# Designing a nanobody against RecX

The target is the regulatory protein RecX from Agrobacterium fabrum.

Target sequence: MEFDGEAQAVEPTSRMLSWARNSALYRLQQRMMTEKQLRDAIMRKAREKFEDIGPAQVKALGEFAVTFAYGIKALDDTAYAEITVRSGQRSGKSKRGLAQKLQIKGVARETATAALQETNDLVAAVIFARKRAFGPYRRVEPDEKRKAKEFSAFARNGFSFEIGAKVMAMTTEEAEDILSDAPL

Starting nanobody, numbered sequentially rather than by an antibody scheme: EVQLVESGGGVVQPGGSLRLSCAASGFPLSFFDLYWYRQAAGIERELIASITRRGSTSYVDSVKGRFTISRDNSENTMYLQMNSLRAEDTGLYYCAALFRFRNAGSPSPTPSYWGQGTLVTVSS

Modelled complex:
Amino acid sequence: MEFDGEAQAVEPTSRMLSWARNSALYRLQQRMMTEKQLRDAIMRKAREKFEDIGPAQVKALGEFAVTFAYGIKALDDTAYAEITVRSGQRSGKSKRGLAQKLQIKGVARETATAALQETNDLVAAVIFARKRAFGPYRRVEPDEKRKAKEFSAFARNGFSFEIGAKVMAMTTEEAEDILSDAPL
Amino acid sequence: EVQLVESGGGVVQPGGSLRLSCAASGFPLSFFDLYWYRQAAGIERELIASITRRGSTSYVDSVKGRFTISRDNSENTMYLQMNSLRAEDTGLYYCAALFRFRNAGSPSPTPSYWGQGTLVTVSS
Repeated sequence: MEFDGEAQAVEPTSRMLSWARNSALYRLQQRMMTEKQLRDAIMRKAREKFEDIGPAQVKALGEFAVTFAYGIKALDDTAYAEITVRSGQRSGKSKRGLAQKLQIKGVARETATAALQETNDLVAAVIFARKRAFGPYRRVEPDEKRKAKEFSAFARNGFSFEIGAKVMAMTTEEAEDILSDAPL
Repeated sequence: EVQLVESGGGVVQPGGSLRLSCAASGFPLSFFDLYWYRQAAGIERELIASITRRGSTSYVDSVKGRFTISRDNSENTMYLQMNSLRAEDTGLYYCAALFRFRNAGSPSPTPSYWGQGTLVTVSS
């Protein structure tokens, strides 16, 4: 019965564990990662690295790497979320767009919600408009096709209709006042 | 299991020398910034020497010129050479390690791992 052989293959070998630890250290040294990012990277690479590795061993290596990384204080999804949100605000990302990004990266909903609590979509939308020369930052008079394009761009980037419309109606002076008053 | 173990403490006369070792097991020291702390009776632990992953060293004024921190990544060990020892150097000496991201913010002075300590006594 193959169950006894598969039961023996449930546990990672010492070689696999040593590899997972070193791989985690290397990856975390390069950049900050979420728990999900680290787990997924280790599991994917374990399947490539070890020819006869079983699914239970792959899962155990991912969990081992995460547990090890917490033990050395190299994982902090709260810190990851706060850094991501701060950077995203400065680059004109909407609250909705940032929430989606954090979800894809595996940040827990409660952690993401807390990090997003102080975001300001009006400020972000003005930055977005400045980068794309939309609304108050246009260089040419808009026709109806251009206005529709701008509304669509705001919507695709997660801004509400109200925010997009408000920014598109601003003067350059109003937009610059908003940016100068922002605590970014 | 991840461990840091200090050794080399003992009793020495003023003006003498000691070499402390800190051996790591369960993880490679090459990824870590390393530290020596000491704790005299009734006082909080104080940082006395540090060495980065890249080998840059730093010392508090009270030990500068007398103590030398070093690392040997091939032996997974850090050292503290203590020369010209004084009575005020008496205390528990701890090694510590901090994992740092390449692009992390300001350095944290609070290490992630600590050894159990080794006692150094400087007395006549």

Every structure and binding change described here is a computational prediction, not an experimental observation.

## Round 1

Does F101→Q/G105→P give the binder better predicted affinity than the starting design has?

Result: Yes, far better, and this variant becomes the running best. The starting design has no reliable placement on RecX. Now, in CDR3, Q101 hydrogen-bonds to the backbone of target L28 and A74 and rests against A74, while P105 meets target I83. An amide suits exposed backbone, and proline may stiffen the loop, but neither swap can take sole credit.

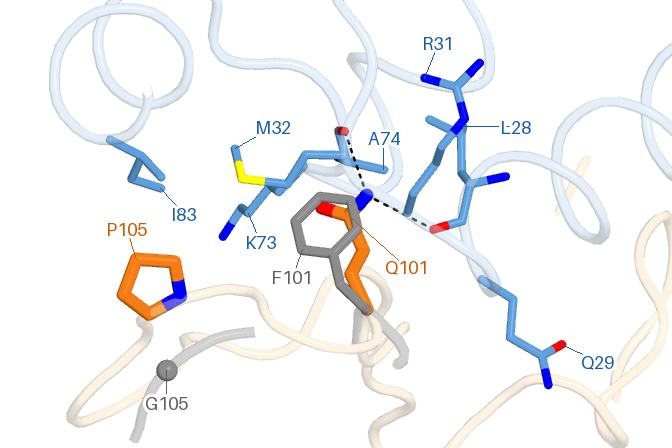
F101→Q/G105→P, with old side chains in gray, new ones in orange and target residues, including L28, A74 and I83, in blue. Here and below, any dashes link polar atoms that lie close in one sampled model; the text follows the consensus of the predictions, so the two can differ.

## Round 2

Can you tell whether S58→F/A104→W/S112→T/Y113→T gives RecX a stronger predicted partner than the running best?

Result: Yes, a stronger partner, and all four swaps carry forward. In CDR3, W104 reaches target M32, A79 and I83, where alanine made no lasting contact. T112 keeps serine's hydrogen bond to the target's I72 backbone but leans on K73 instead. Binder position 113 lets go of target I72, and position 58 in CDR2 stays out of contact. Covering a hydrophobic patch with tryptophan may help, though its effect is not isolated.

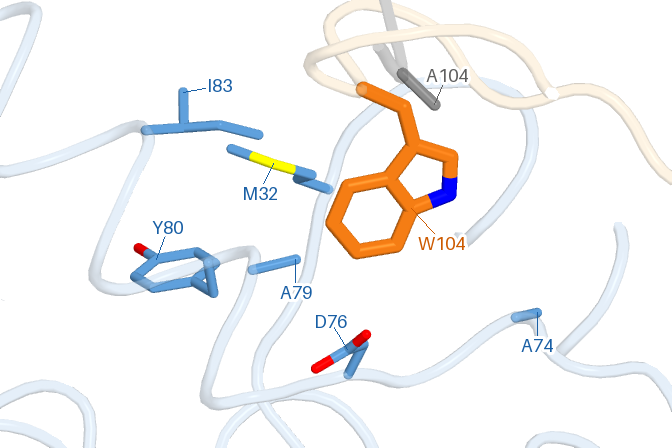
A104→W beside target M32, A79, Y80 and I83.

## Round 3

Claim: the F27→E/F32→M/F99→L/W104→I variant and the running best bind about equally. True or false?

Result: False; predicted binding is far worse, with no dependable placement. In the running best, CDR1's F27 touches target F68, its F32 touches target L25 and I72, and CDR3's F99 and W104 also cover largely hydrophobic surface. Removing all these rings while adding a charge probably costs too much packing.

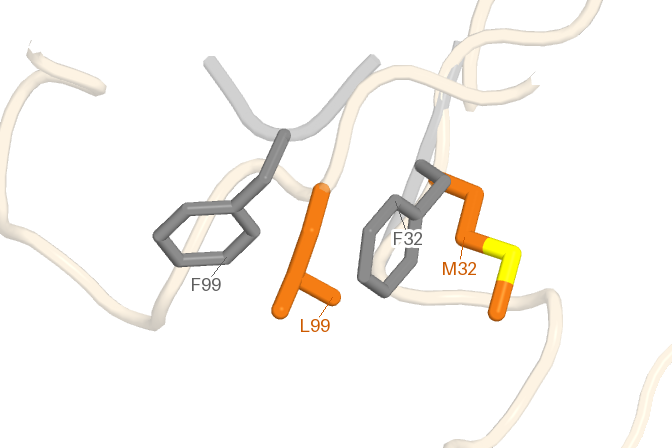
F99→L/F32→M, with the old binder laid onto the new pose and no target residue near enough to draw.

## Round 4

Does F99→S/R102→Y weaken the interaction between binder and target?

Result: Yes, the predicted interaction weakens greatly, and no convincing complex forms. Before these CDR3 swaps, F99 nestles among target L25, L28, Q29, I72 and A74, and R102 lies against target Q30. Small, polar serine seems a poor filler for the phenylalanine's site, although the tyrosine may share the blame.

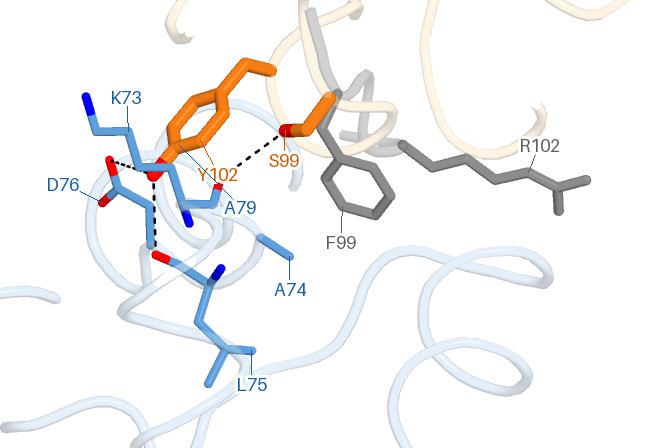
F99→S/R102→Y, with the old binder laid onto the new pose, near target K73, A74 and D76.

## Round 5

Which label fits R53→N/T112→L: beneficial, detrimental or neutral?

Result: Neutral for predicted binding, so the running best stands. Position 53 in CDR2 only grazes target Q29 either way. In CDR3, L112 lacks threonine's hydroxyl for bonding to the target's I72 backbone, but it contacts I72 and bonds through its own backbone to target K73, perhaps an even trade.

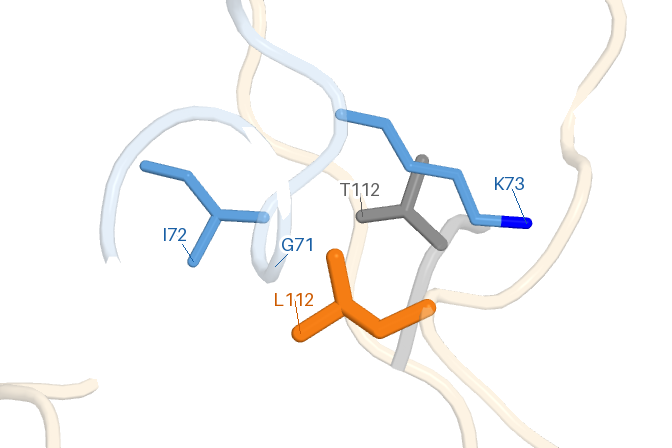
T112→L beside target G71, I72 and K73.

## Round 6

Does R102→I/P105→F disrupt the binder's association with the target?

Result: No, modelled association is essentially unaffected. In CDR3, position 102 moves from target Q30 to Q29, and F105 takes over proline's contact with target I83. Binder R53 gains a hydrogen bond to target Q29 while binder T112 loses its bond, changes that may cancel.

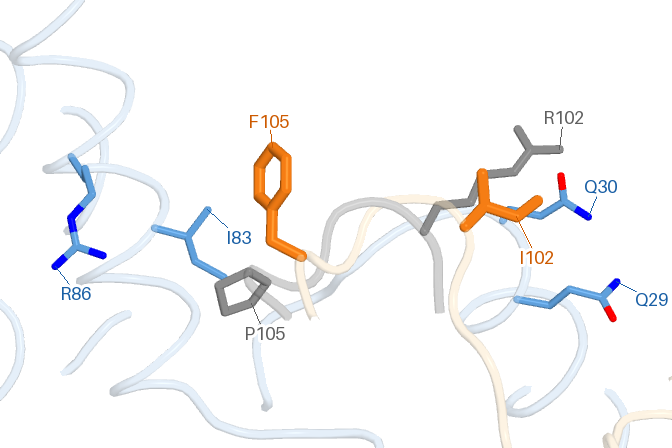
R102→I/P105→F with target Q29, Q30 and I83.

## Round 7

Does Q101→L/T112→S give better affinity than the running best has?

Result: No, predicted affinity is about equal. In CDR3, L101 still touches target A74 but gives up glutamine's hydrogen bonds to the target backbone, suggesting that they are dispensable. S112 retains a hydroxyl and, with it, the bond to target I72.

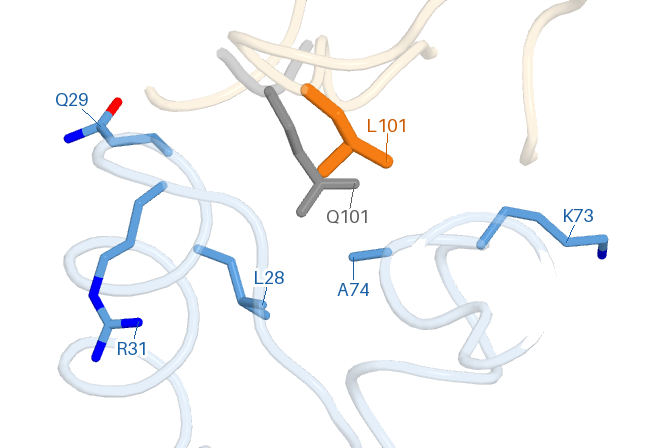
Q101→L among target L28, Q29 and A74.

## Round 8

Could you check whether F31→M/R53→H/P105→M/T112→M gives RecX a stronger partner?

Result: No, a weaker one is predicted. M31 in CDR1 preserves contact with target L25 and Q29, but H53 and M105 find no stable partner. M112 loses the hydrogen bond to target I72, and binder Q101 parts from target A74. A looser CDR3 could explain the decline, though no single swap is shown to cause it.

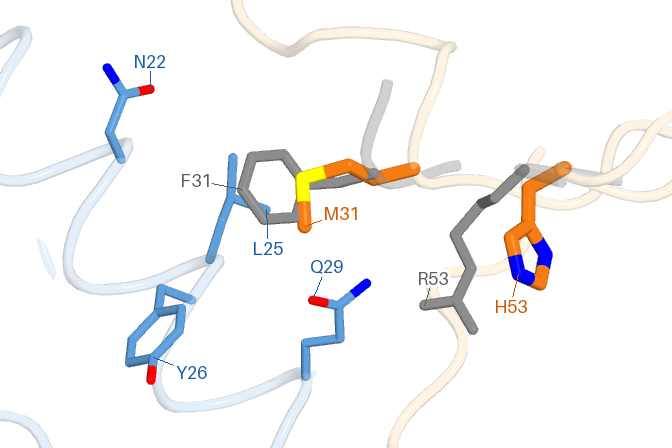
F31→M/R53→H near target L25, Y26 and Q29.

## Round 9

Claim: the P28→Q/F31→W variant and the running best bind about equally. True or false?

Result: False; the variant is predicted to bind slightly worse. In CDR1, Q28 loses proline's contact with target L25, while W31 keeps target L25 and Q29 and adds Y26. The larger ring's reach may not repay the loss of proline's fit and rigidity.

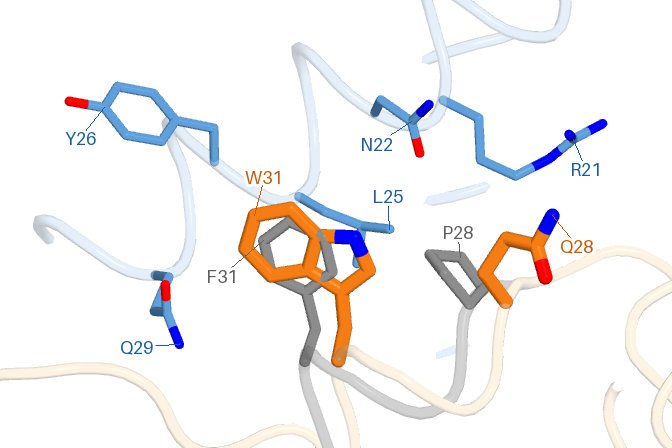
P28→Q/F31→W alongside target R21, L25, Y26 and Q29.

## Round 10

Does R54→S/Q101→L/W104→A/T112→S weaken the interaction?

Result: No, the computed interaction is essentially unchanged. Position 54 in CDR2 remains uninvolved, and S112 keeps its hydrogen bond. A104 surrenders tryptophan's broad contact and merely brushes target M32. However, L101 now reaches that methionine, and binder R102 bonds to the backbone of target Q30, which may compensate.

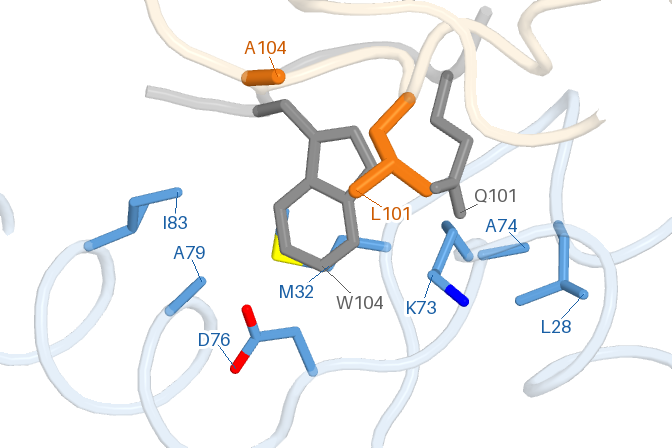
Q101→L/W104→A with target M32, A74, A79 and I83.

## Round 11

Is W104→N/P105→L beneficial, detrimental or neutral?

Result: Neutral, by prediction. N104 holds on to target M32 but not A79 or I83, and L105 also leaves target I83. Binder Q101 and T112 lose hydrogen bonds to target A74 and I72, while binder R102 gains one to target Q30. The contacts do not explain why these losses cost so little.

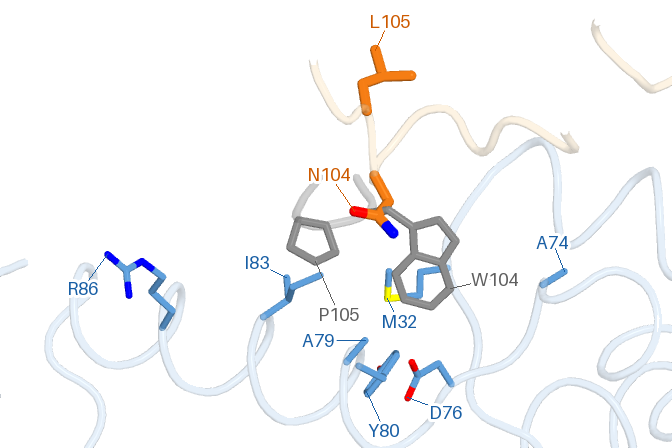
W104→N/P105→L near target M32, A79 and I83.

## Round 12

Does Q101→L/T112→V disrupt association with the target?

Result: No, predicted association stays about the same. Both CDR3 side chains lose their ability to hydrogen-bond, yet L101 stays against target A74 and V112 against target I72. The binder backbone at P111 and V112 now bonds to target K73, possibly making up the difference.

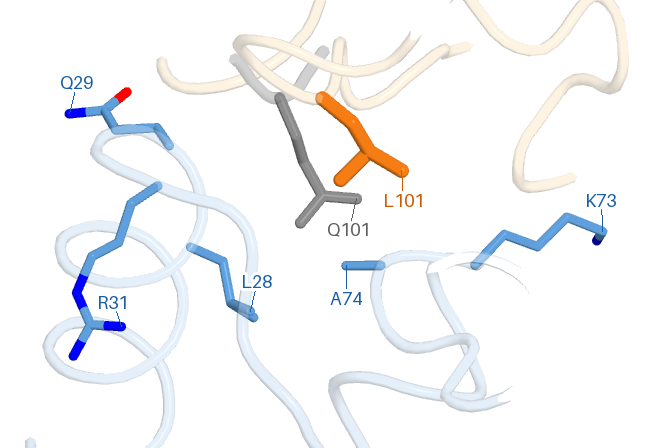
Q101→L next to target L28, K73 and A74.

## Round 13

Does R100→D/Q101→F/W104→A/P105→G improve on the affinity of the running best?

Result: No, predicted affinity is far poorer, and the binder shifts on RecX. F101 lies against target R31 and M32 instead of bonding to L28 and A74. D100, A104 and G105 make no lasting contact, and binder F99 loses target Q29. Although R100 only skimmed the target, reversing its charge or adding a bulky neighbor could unsettle CDR3.

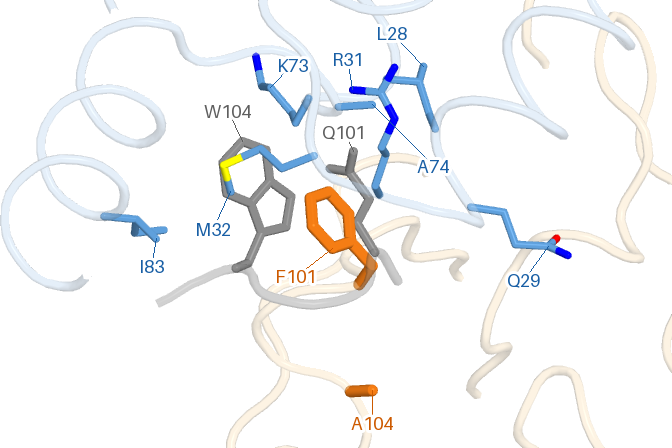
Q101→F/W104→A with target R31, M32, A74 and I83.

## Round 14

Can you work out whether W104→A/P105→G gives RecX a stronger partner?

Result: No, an equivalent one is predicted. A104 only grazes target M32 and I83, and G105 loses proline's contact, so packing here appears optional in this background. The previous round's decline therefore points to R100→D, Q101→F or both, perhaps in combination with these smaller residues.

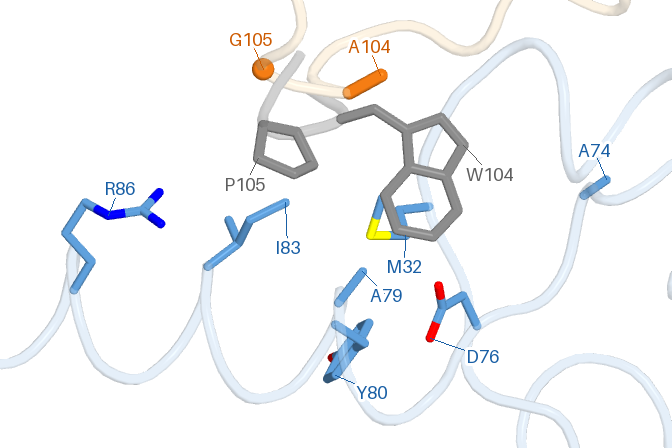
W104→A/P105→G beside target M32, A79 and I83.

## Round 15

Claim: the F99→M/Q101→S/R102→L/T112→I variant binds about as well as the running best. True or false?

Result: Probably false; predicted binding looks worse, with some doubt. M99 keeps target L25, L28 and Q29 but misses I72 and A74, and I112 loses threonine's hydrogen bond. S101 and L102 bond to the target backbone along Q29 to M32. These new bonds may fall short of offsetting the losses, which include binder G26's bond to target R21.

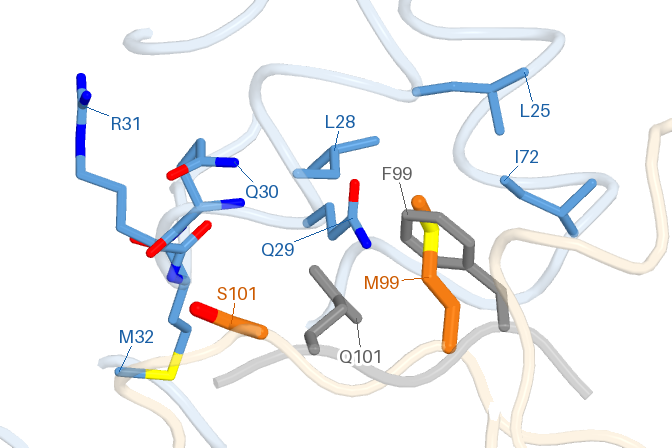
F99→M/Q101→S among target L25, L28, R31 and M32.

## Round 16

Does R53→S/Q101→N weaken the interaction?

Result: Yes, the modelled interaction weakens. The shorter N101 bonds to the backbone of target A74 but no longer to L28, and S53 loses arginine's faint touch on target Q29. Binder T112 also loses its hydrogen bond. Since leucine is tolerated at 101, lost packing against target A74 may matter more than lost bonding, though neither swap is tested alone.

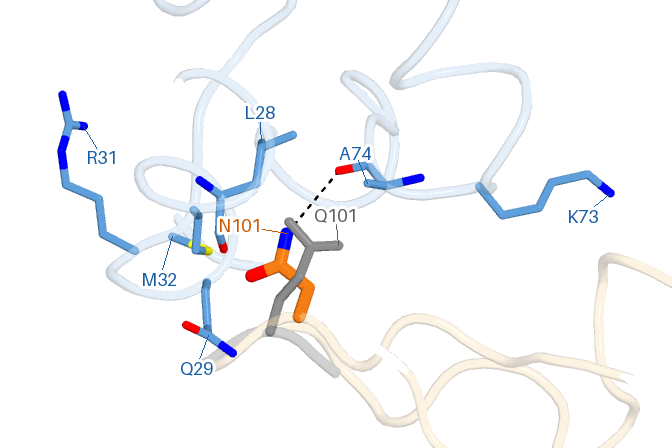
Q101→N near target L28, M32 and A74.

## Round 17

Which label suits L29→I/Q101→L/W104→A/T112→S: beneficial, detrimental or neutral?

Result: Neutral in the prediction. Binder position 29 in CDR1 has no persistent contact before or after, and S112 preserves threonine's interactions. A104 scarcely reaches target I83, while L101 fits against target L28, M32 and A74, a nonpolar setting that plausibly suits leucine.

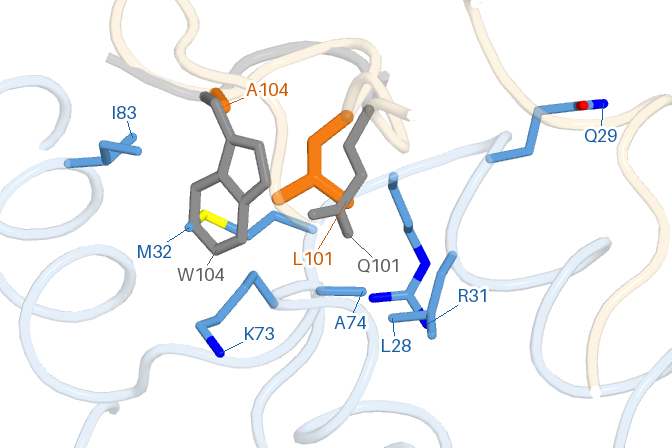
Q101→L/W104→A with target L28, M32, A74 and I83.

## Round 18

Does F99→L/W104→I disrupt association with the target?

Result: No, computed association is about unchanged. Both CDR3 residues remain hydrophobic but cover less: L99 keeps target L25 and L28, and I104 keeps target M32. Both swaps also appear in round 3, so that collapse likely involves the additional CDR1 swaps, F27→E/F32→M.

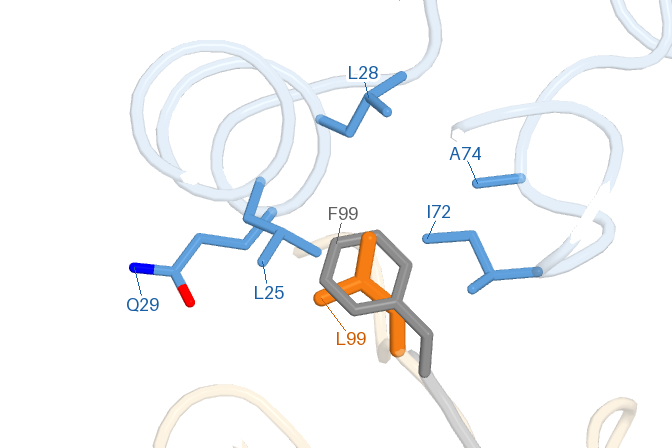
F99→L among target L25, L28, I72 and A74.

## Round 19

Does Q101→L/P109→E give better affinity than the running best has?

Result: Yes, slightly better predicted affinity, and both CDR3 swaps are kept. L101 rests on target A74 without glutamine's hydrogen bonds, and position 109 makes no stable contact as either residue. Earlier L101 variants only match the running best, hinting at a role for E109, but they carry other swaps too. The contacts do not explain the gain.

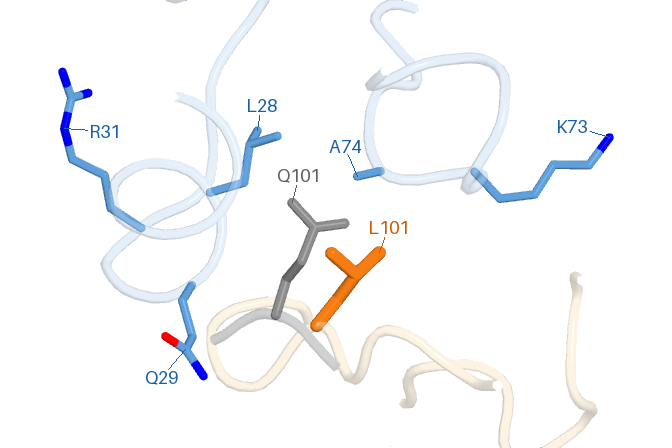
Q101→L beside target L28, R31, K73 and A74.

## The final design

The best design overall combines the swaps from rounds 1, 2 and 19. It is predicted to bind far better than the start, with moderate confidence in its interface.

Final sequence: EVQLVESGGGVVQPGGSLRLSCAASGFPLSFFDLYWYRQAAGIERELIASITRRGSTFYVDSVKGRFTISRDNSENTMYLQMNSLRAEDTGLYYCAALFRLRNWPSPSETPTTWGQGTLVTVSS

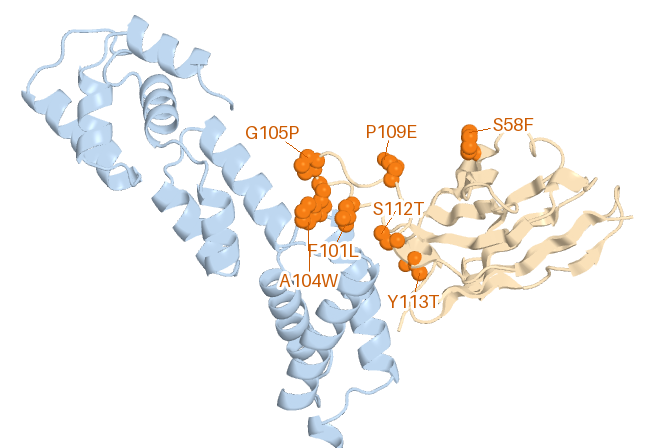
The final complex, with the target pale blue, the binder pale orange and side chains that differ from the start as orange spheres.

## What RecX wants from a binder

The predictions favor hydrophobic coverage of the target's helical residues L25, L28, F68 and I72. Binder F27, P28, F31 and F32 in CDR1 and F99 in CDR3 supply most of it. Aromatic rings at 27, 31 and 32 and proline at 28 are the safest choices, while 99 accepts phenylalanine or leucine.

At binder 101, beside target A74, the predictions favor leucine or glutamine. Nearby, binder N103 offers an amide to the backbone of target Q29 and Q30, though no swap tests it. Binder W104 and P105 cover the patch around target M32 and I83 but can be much smaller, and position 112, beside target K73, accepts serine, threonine, valine or leucine.

The predictions argue against stripping several central aromatic rings at once, pairing serine at 99 with tyrosine at 102, or combining an acidic residue at 100 with a bulky ring at 101. Each warning comes from grouped swaps, so it applies most firmly to the full combination tried.